Student: A tyrosine on one of the target's strands lies beneath both a strand and a helix of the binder. What are these two proteins?

Tutor: The target is a tRNA-splicing endonuclease subunit Sen15 domain-containing protein from Cunninghamellaceae, and the binder is a 63-residue minibinder. Every complex here is modeled, so the structures and binding outcomes are predictions, not measurements.

Student: So we begin with these sequences.

Target: MSALLTSQYNNVQTLALQFPETSALILQVYQDLALNKQWKTIQPISIPDLQTCVLHCREPGSDWLVIVPIRHDQELSLNKITQTFGILENTQLAENIPFKKLTFGIVARDSTVLYYHISKDLVPPKEH

Starting binder: NKKKKIYYHITAELPDDPKNDKKKKELELEIFPRLKKIFKEAMEEDDDDDDDIEINVRFEIKN

The two are predicted to dock like this:
């Protein structure tokens, strides 16, 4: 049991260290998911085009998420968000399922994490 | 003549943890207006200028 959790942490740390500028953010989001939320399925994936790792993960009983760790004061723009969607879509993290949902894990200096989900759709939201 | 409509649905996930609500509320107050501004500006850049894409945005906060 504890050996499995240690192995998962070491895997995340190993991948995160490939990106020194964001490695602390990646680990802080991982720890929030694994320790605070107690999610069991968290897969780090290196995305060089974003110069970081993302976390491909799921809450029990829910659909998979792709969480991009970012610092709370990181500049964001529609262009950057759109580029992030495109890069992740081209990576095809899920077996040819269209990538429609991006999640930012926003990290403050004190390790507080907020999650914002951005869904992109070409069809209007269902009403009625 | 034809336009693609893109719908963004932005959802903030707020935890129900009262122990750190103040810190998370402070961070939320920093982040939510920035995101709202980004997408509001995209909506106000309507297709009169040159783009064949219409952007529609909905914001929601969930516990």
């Amino acid at each position: 049991m504890s050996a499995l959790l240690t192995s998962q942490y070491n895997n995340v740390q190993t991948l995160a260290l490939q990106f020194p500028e964001t490695s602390a953010l990646i680990l802080q989001v991982y720890q929030d998911l694994a320790l605070n939320k107690q999610w069991k399925t968290i897969q780090p994936i290196s995305i060089p085009d974003l110069q970081t790792c993302v976390l491909h993960c799921r809450e029990p009983g829910s659909d998979w998420l792709v969480i991009v760790p970012i610092r709370h004061d990181q500049e964001l723009s529609l262009n950057k968000i759109t580029q992030t969607f495109g890069i992740l879509e081209n990576t095809q993290l899920a077996e040819n399922i269209p990538f429609k949902k991006l999640t930012f894990g926003i990290v403050a200096r004190d390790s507080t994490v907020l999650y914002y989900h951005i869904s992109k759709d070409l069809v209007p939201p269902k009403e009625h | 003549n034809k336009k693609k409509k893109i719908y963004y649905h932005i959802t903030a996930e707020l935890p129900d943890d009262p122990k750190n609500d103040k810190k998370k509320k402070e961070l939320e107050l920093e982040i939510f207006p920035r995101l709202k501004k980004i997408f509001k500006e995209a909506m106000e850049e309507d297709d009169d200028d040159d783009d064949d894409i219409e952007i529609n945005v909905r914001f929601e906060i969930k516990n």

How do they meet?

Tutor: The binder's first strand pairs with the target's backbone from Tyr115 to Asp121, while its helix covers the surface from Leu114 to Leu78, including that tyrosine, Tyr116. Residues numbered above 63 are the target's, and lower ones are the binder's unless I say otherwise. Each step modifies the incumbent, the best design so far.

Student: Tell me whether Glu28Val with Phe32Met is predicted to bind better or worse than the start.

Tutor: Better, so this becomes the incumbent. In the helix, Glu28 hydrogen-bonds to Tyr116; Val28 makes that bond through its backbone and also packs against Leu114. Met32 settles onto Tyr116, which Phe32 only grazes. Compact or flexible nonpolar side chains seem to suit this patch, though either substitution could be responsible.

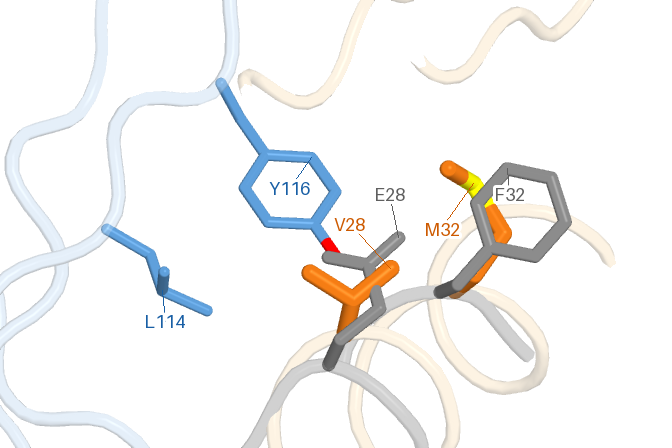
Glu28Val and Phe32Met beside Leu114 and Tyr116, with old side chains gray, new ones orange and target residues blue. Each close-up shows one of several predicted models, with close polar atoms joined by dashes; the text follows the consensus of the predictions, so the two can differ.

Student: Judge Ile6Tyr with Ile38Met: does predicted binding drop?

Tutor: Yes, it drops. On the strand, Tyr6 touches Lys120 and Leu122 just as Ile6 does. In the helix, Met38 trades Leu78 for Ile81, and Arg34 loses its hydrogen bond to the Gln74 backbone. Branched isoleucine may seat the helix better.

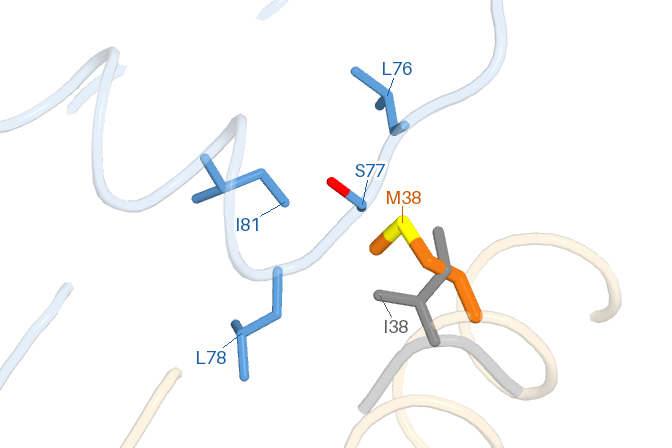
Ile38Met with the target's Leu76, Ser77, Leu78 and Ile81.

Student: How would Leu27Glu with Ile31Phe change the modeled engagement?

Tutor: It stays about the same, and the incumbent stands. Glu27 gives up leucine's packing on Ala108 and Leu114 and brings a negative charge near Asp110. Phe31 keeps Ile106 and Tyr116 and adds Leu76. A loss and a gain along the helix may be canceling.

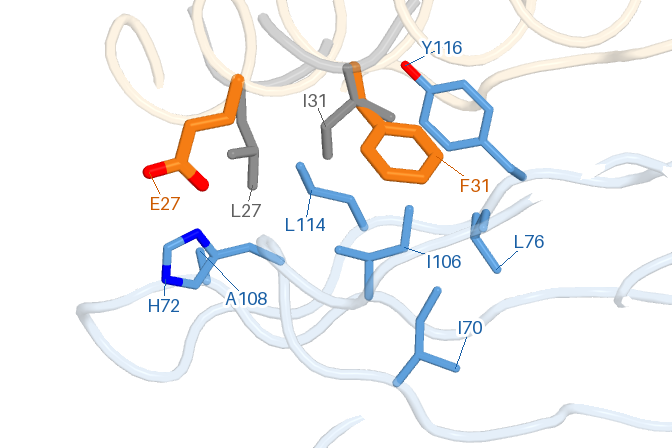
Ile31Phe and Leu27Glu among the target's Leu76, Ile106, Ala108, Leu114 and Tyr116.

Student: Do Tyr8Trp, Ile10Val and Leu35Phe weaken or strengthen the predicted association?

Tutor: They strengthen it, and all three carry forward. On the strand, Trp8 keeps tyrosine's contacts with Leu78 and Lys120 and adds Ile81, Phe85 and Ile118, while Val10 still rests on Ile118. In the helix, Leu35 lies against Tyr116, whereas Phe35 also reaches Leu76, Phe104, Ile106 and Ile118. The larger rings probably fill spare hydrophobic space, though no substitution is isolated.

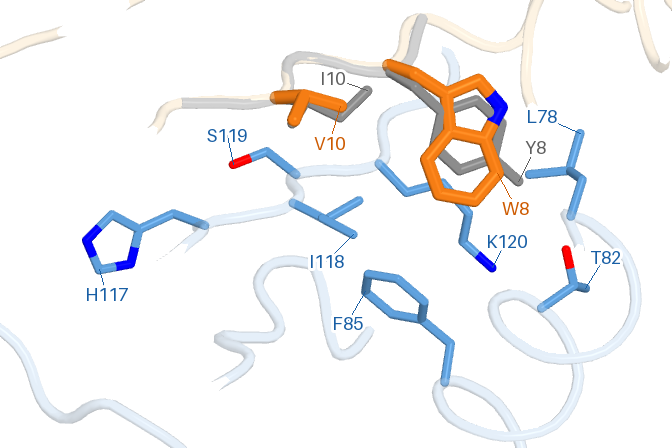
Tyr8Trp and Ile10Val near the target's Leu78, Phe85, Ile118 and Lys120.

Student: Is the design with Tyr7Lys, Ala12Val and Arg34Ala expected to bind better or worse?

Tutor: Far worse. Tyr7 lies along the target's loop from Leu122 to Pro125. Lys7 keeps the backbone bond to Asp121 but packs only against Val123. Ala34 cannot replace arginine's hydrogen bonds to the backbone of His72 and Gln74, while Val12 still touches Tyr116. Weakening the hold on both loops is a plausible cause.

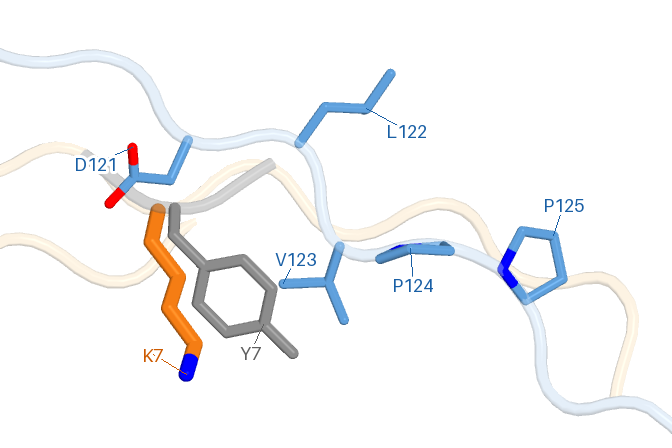
Tyr7Lys beside the target's Asp121 through Pro125.

Student: Judge Lys5Pro with Lys19Arg: does computed binding fall?

Tutor: No, it holds roughly steady, so the incumbent stays. Lysine and proline at position 5 both merely brush Asp121 and Leu122, and loop position 19 has no lasting contact either way.

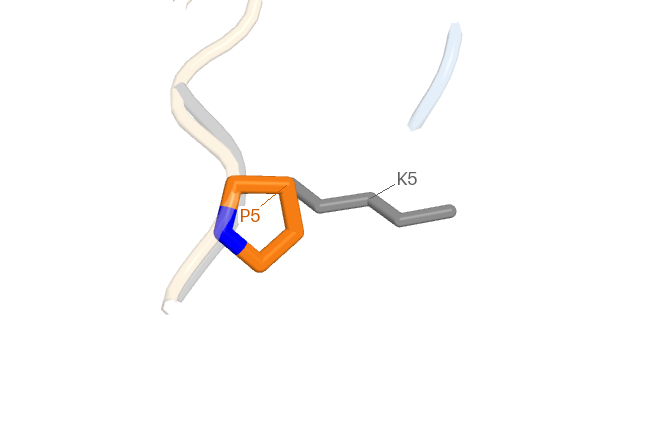
Lys5Pro, with no target residue close enough to draw.

Student: What would Lys24Arg, Phe35Val and Phe39Leu do to predicted engagement?

Tutor: They weaken it greatly, and no reliable bound arrangement emerges. In the incumbent's helix, Lys24 touches Thr112, Phe35 fills the hydrophobic patch around Ile106, and Phe39 meets Leu78. Shrinking both rings could hollow out the interface, but there are no new contacts to check that against.

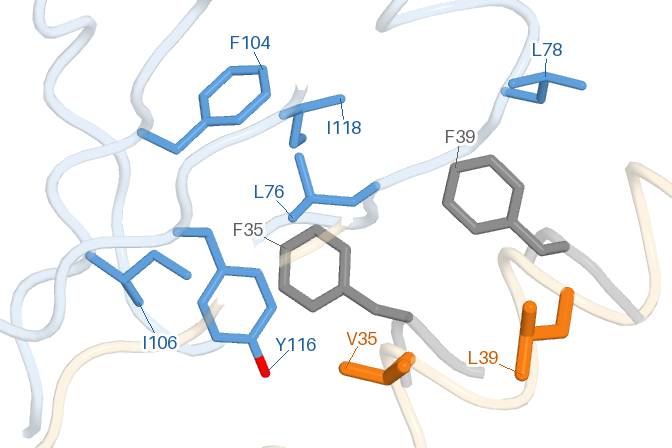
Phe35Val and Phe39Leu with the target's Leu76, Leu78, Phe104, Ile106, Tyr116 and Ile118.

Student: Does Glu13Trp with Lys23Asn weaken or strengthen the modeled association?

Tutor: It weakens it. On the strand, Glu13 forms a salt bridge with the target's Lys37 and a hydrogen bond to His117. Trp13 loses both, although it still pairs with the Tyr115 backbone and leans on His117. Asn23 gains a hydrogen bond to Asp110, apparently too little to compensate.

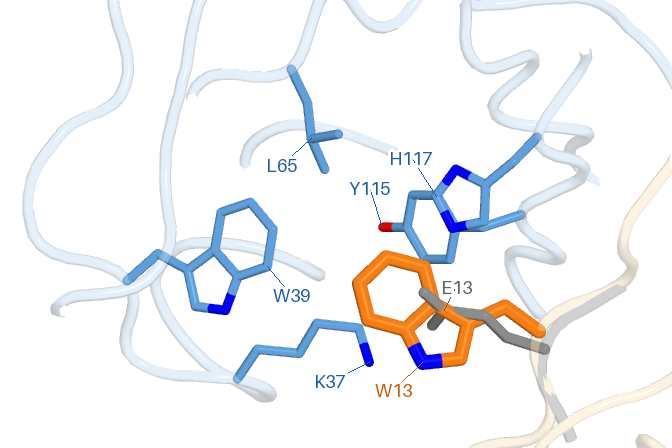
Glu13Trp near the target's Lys37, Tyr115 and His117.

Student: Tell me whether Ile6Thr, Ala12Gly and Val28Phe leave predicted binding better or worse.

Tutor: Much worse. Thr6 still meets Lys120, but Gly12 lacks the methyl group that Ala12 sets against Tyr116, and glycine tends to loosen strands. Phe28 packs against Leu114 and Tyr116 without valine's backbone hydrogen bond. The fit around Tyr116 may suffer from both sides.

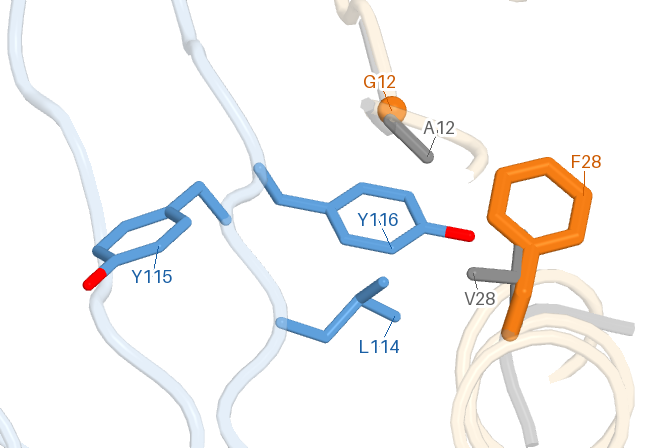
Val28Phe and Ala12Gly around the target's Leu114, Tyr115 and Tyr116.

Student: Judge Val10Phe with Ile38Phe: does expected binding drop?

Tutor: Yes, steeply, and the binder finds no trustworthy placement. Val10 normally sits against Ile118, and Ile38 against Leu76, Ser77 and Leu78. These spaces may be too tight for rings, though either substitution could be the cause.

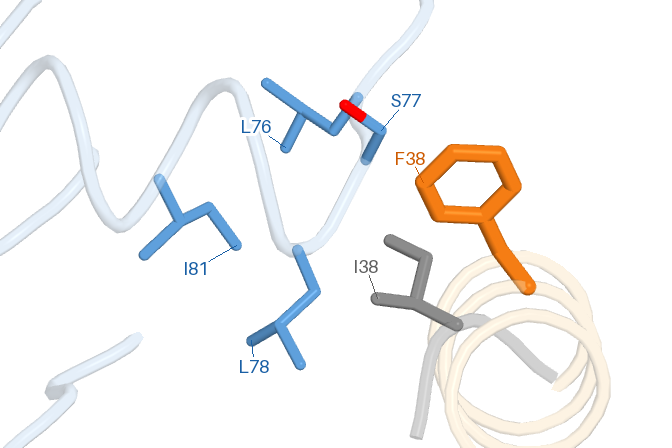
Ile38Phe beside the target's Leu76, Ser77, Leu78 and Ile81.

Student: How would Glu13Lys, Val28Trp and Ile38Phe alter the computed engagement?

Tutor: They weaken it sharply, again with no dependable complex. Lys13 would put a positive charge near the target's Lys37, and Trp28 and Phe38 would add bulk where branched side chains meet Leu114 and Leu76. Repulsion and crowding are both reasonable guesses.

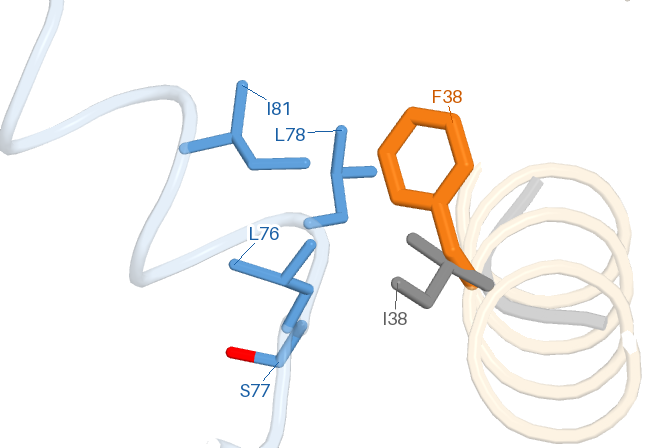
Ile38Phe with the target's Leu76 through Leu78 and Ile81.

Student: Do Tyr7Lys, Glu13Asp and Phe39Lys weaken or strengthen the predicted association?

Tutor: They weaken it severely, leaving the binder's position uncertain. Lys7 removes the ring that covers the loop around Pro124, and Lys39 would bring a charge to nonpolar Leu78. Asp13 keeps the negative charge but may be too short to reach the target's Lys37. Their shares cannot be separated.

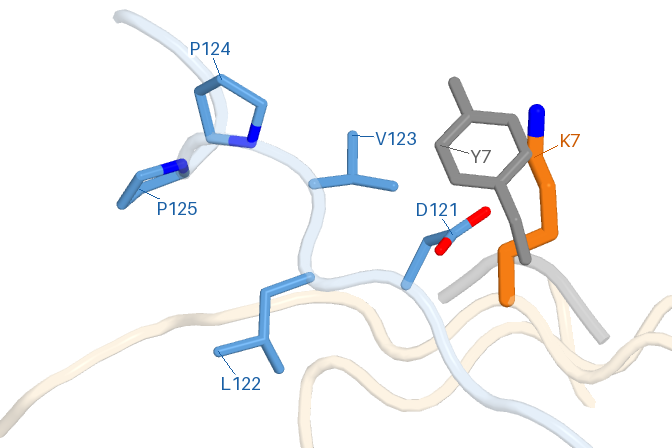
Tyr7Lys along the target's Asp121, Leu122, Val123, Pro124 and Pro125.

Student: With Tyr7Leu, Leu27Met and Met32Arg, is modeled binding better or worse?

Tutor: Far worse. Leu7 keeps the backbone bond to Asp121 but loses tyrosine's packing along the loop, so being hydrophobic seems insufficient there. Arg32 hardly reaches Tyr116, against which Met32 packs. Met27 keeps leucine's contacts and adds Ala108, which makes it the least likely cause.

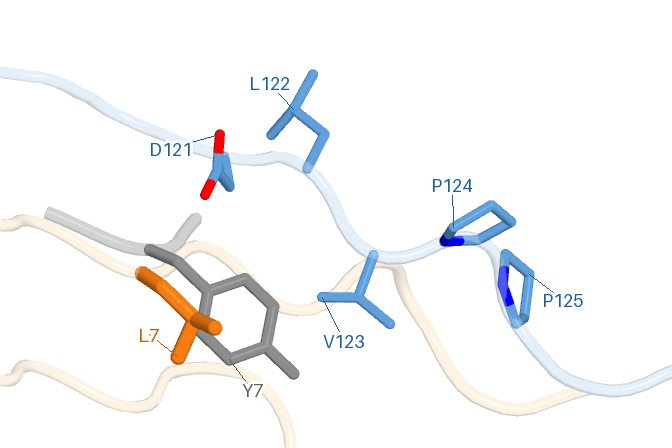
Tyr7Leu next to the target's Asp121 through Pro125.

Student: Judge Glu13Tyr, Lys23His and Phe39Leu: does predicted binding decline?

Tutor: Yes, greatly. Tyr13 still rests on His117 but loses the salt bridge, the hydrogen bond to His117 and even the backbone pairing with Tyr115. Leu39 only skims Leu78. His23 gains a hydrogen bond to Asp110, yet the loosened strand end and thinner packing probably outweigh it.

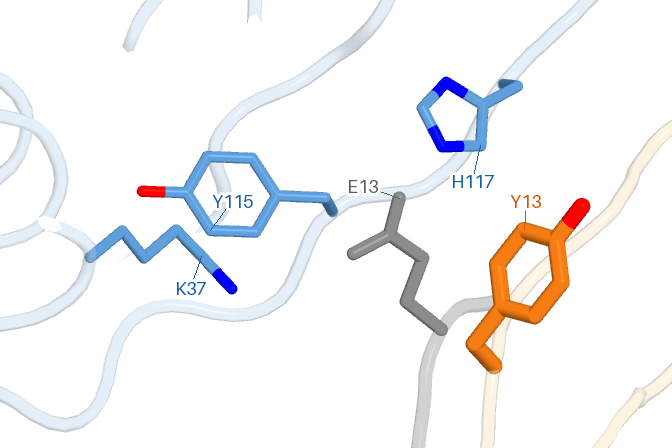
Glu13Tyr with the target's Lys37, Tyr115 and His117.

Student: How would Thr11Val, Glu30Ser and Asn56Val change the expected engagement?

Tutor: They strengthen it, giving a new incumbent. Val11 pairs with and packs against His117 just as threonine does. Position 30 in the helix and position 56 in the second strand make no steady contact before or after. Ile31 gains Leu114, but the contacts explain little here. Valine's preference for strands might steady the binder's fold.

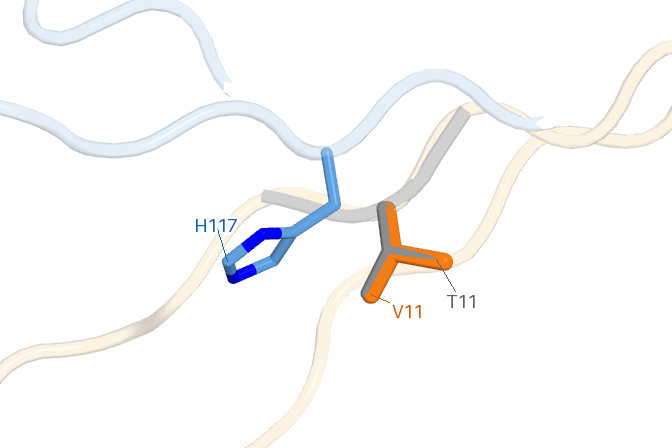
Thr11Val beside the target's His117.

Student: Do Lys5Pro, His9Phe and Leu27Arg weaken or strengthen the computed association?

Tutor: They weaken it. Pro5 remains peripheral, and Phe9 keeps histidine's backbone bond to Ser119. Arg27 gains a salt bridge with Asp110 and keeps Leu114 but loses Thr112. Meanwhile Ile31 slips off Ile106 and Leu114, and Val11 stops packing against His117. The exposed salt bridge may not repay that lost packing.

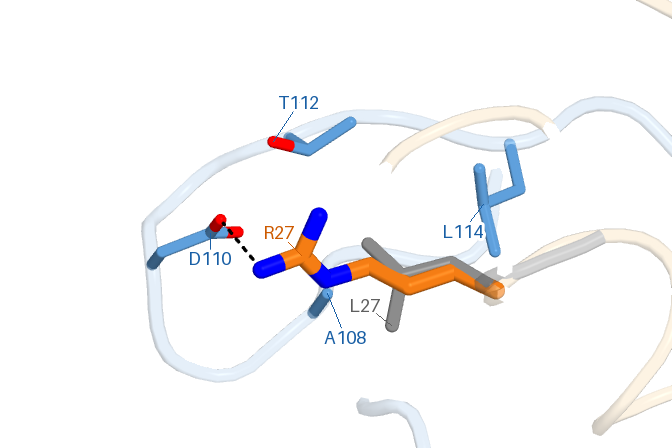
Leu27Arg among the target's Ala108, Asp110, Thr112 and Leu114.

Student: Tell me whether Met32Leu, Arg34Ser and Ala42Met are predicted to bind better or worse.

Tutor: Worse. In the helix, Leu32 preserves the contacts with Tyr116, but Ser34 loses arginine's bonds to the His72 and Gln74 backbone. Met42 touches Leu78 as alanine does, while Trp8 loses Leu78 and Ile81. The missing arginine or crowding by methionine could account for it.

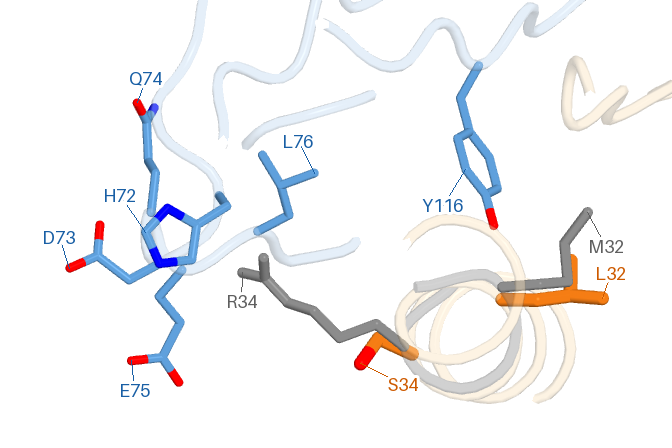
Arg34Ser and Met32Leu with the target's His72 through Leu76 and Tyr116.

Student: Which design is best overall?

Tutor: The one carrying Tyr8Trp, Ile10Val, Thr11Val, Glu28Val, Glu30Ser, Phe32Met, Leu35Phe and Asn56Val. It is predicted to bind far better than the start, with a confidently modeled interface.

Final binder: NKKKKIYWHVVAELPDDPKNDKKKKELVLSIMPRFKKIFKEAMEEDDDDDDDIEIVVRFEIKN

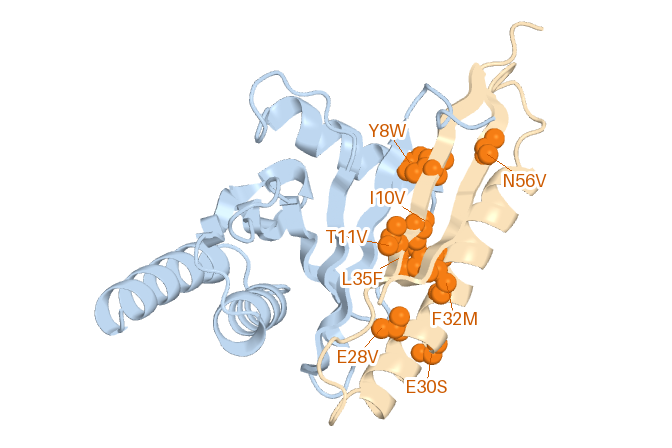
The whole final complex, with the target pale blue, the binder pale orange and side chains that differ from the start as orange spheres.

Student: What does this target want from a binder?

Tutor: The predictions favor a strand paired with Tyr115, His117, Ser119 and Asp121. It carries tyrosine at position 7 for the proline-containing loop, and glutamate at 13 for His117 and the target's Lys37. They favor large aromatics at 8, 35 and 39 over the hydrophobic surface around Leu78 and Ile118, with compact nonpolar residues at 10, 12, 28 and 38. Methionine at 32 covers Tyr116, and arginine at 34 holds the backbone of His72 and Gln74.

They disfavor rings at 10, 28 and 38, glycine at 12, charges at 32 and 39, smaller side chains at 35 and 39, and replacing Tyr7, Glu13 or Arg34. Because the substitutions come in groups, each preference is an inference.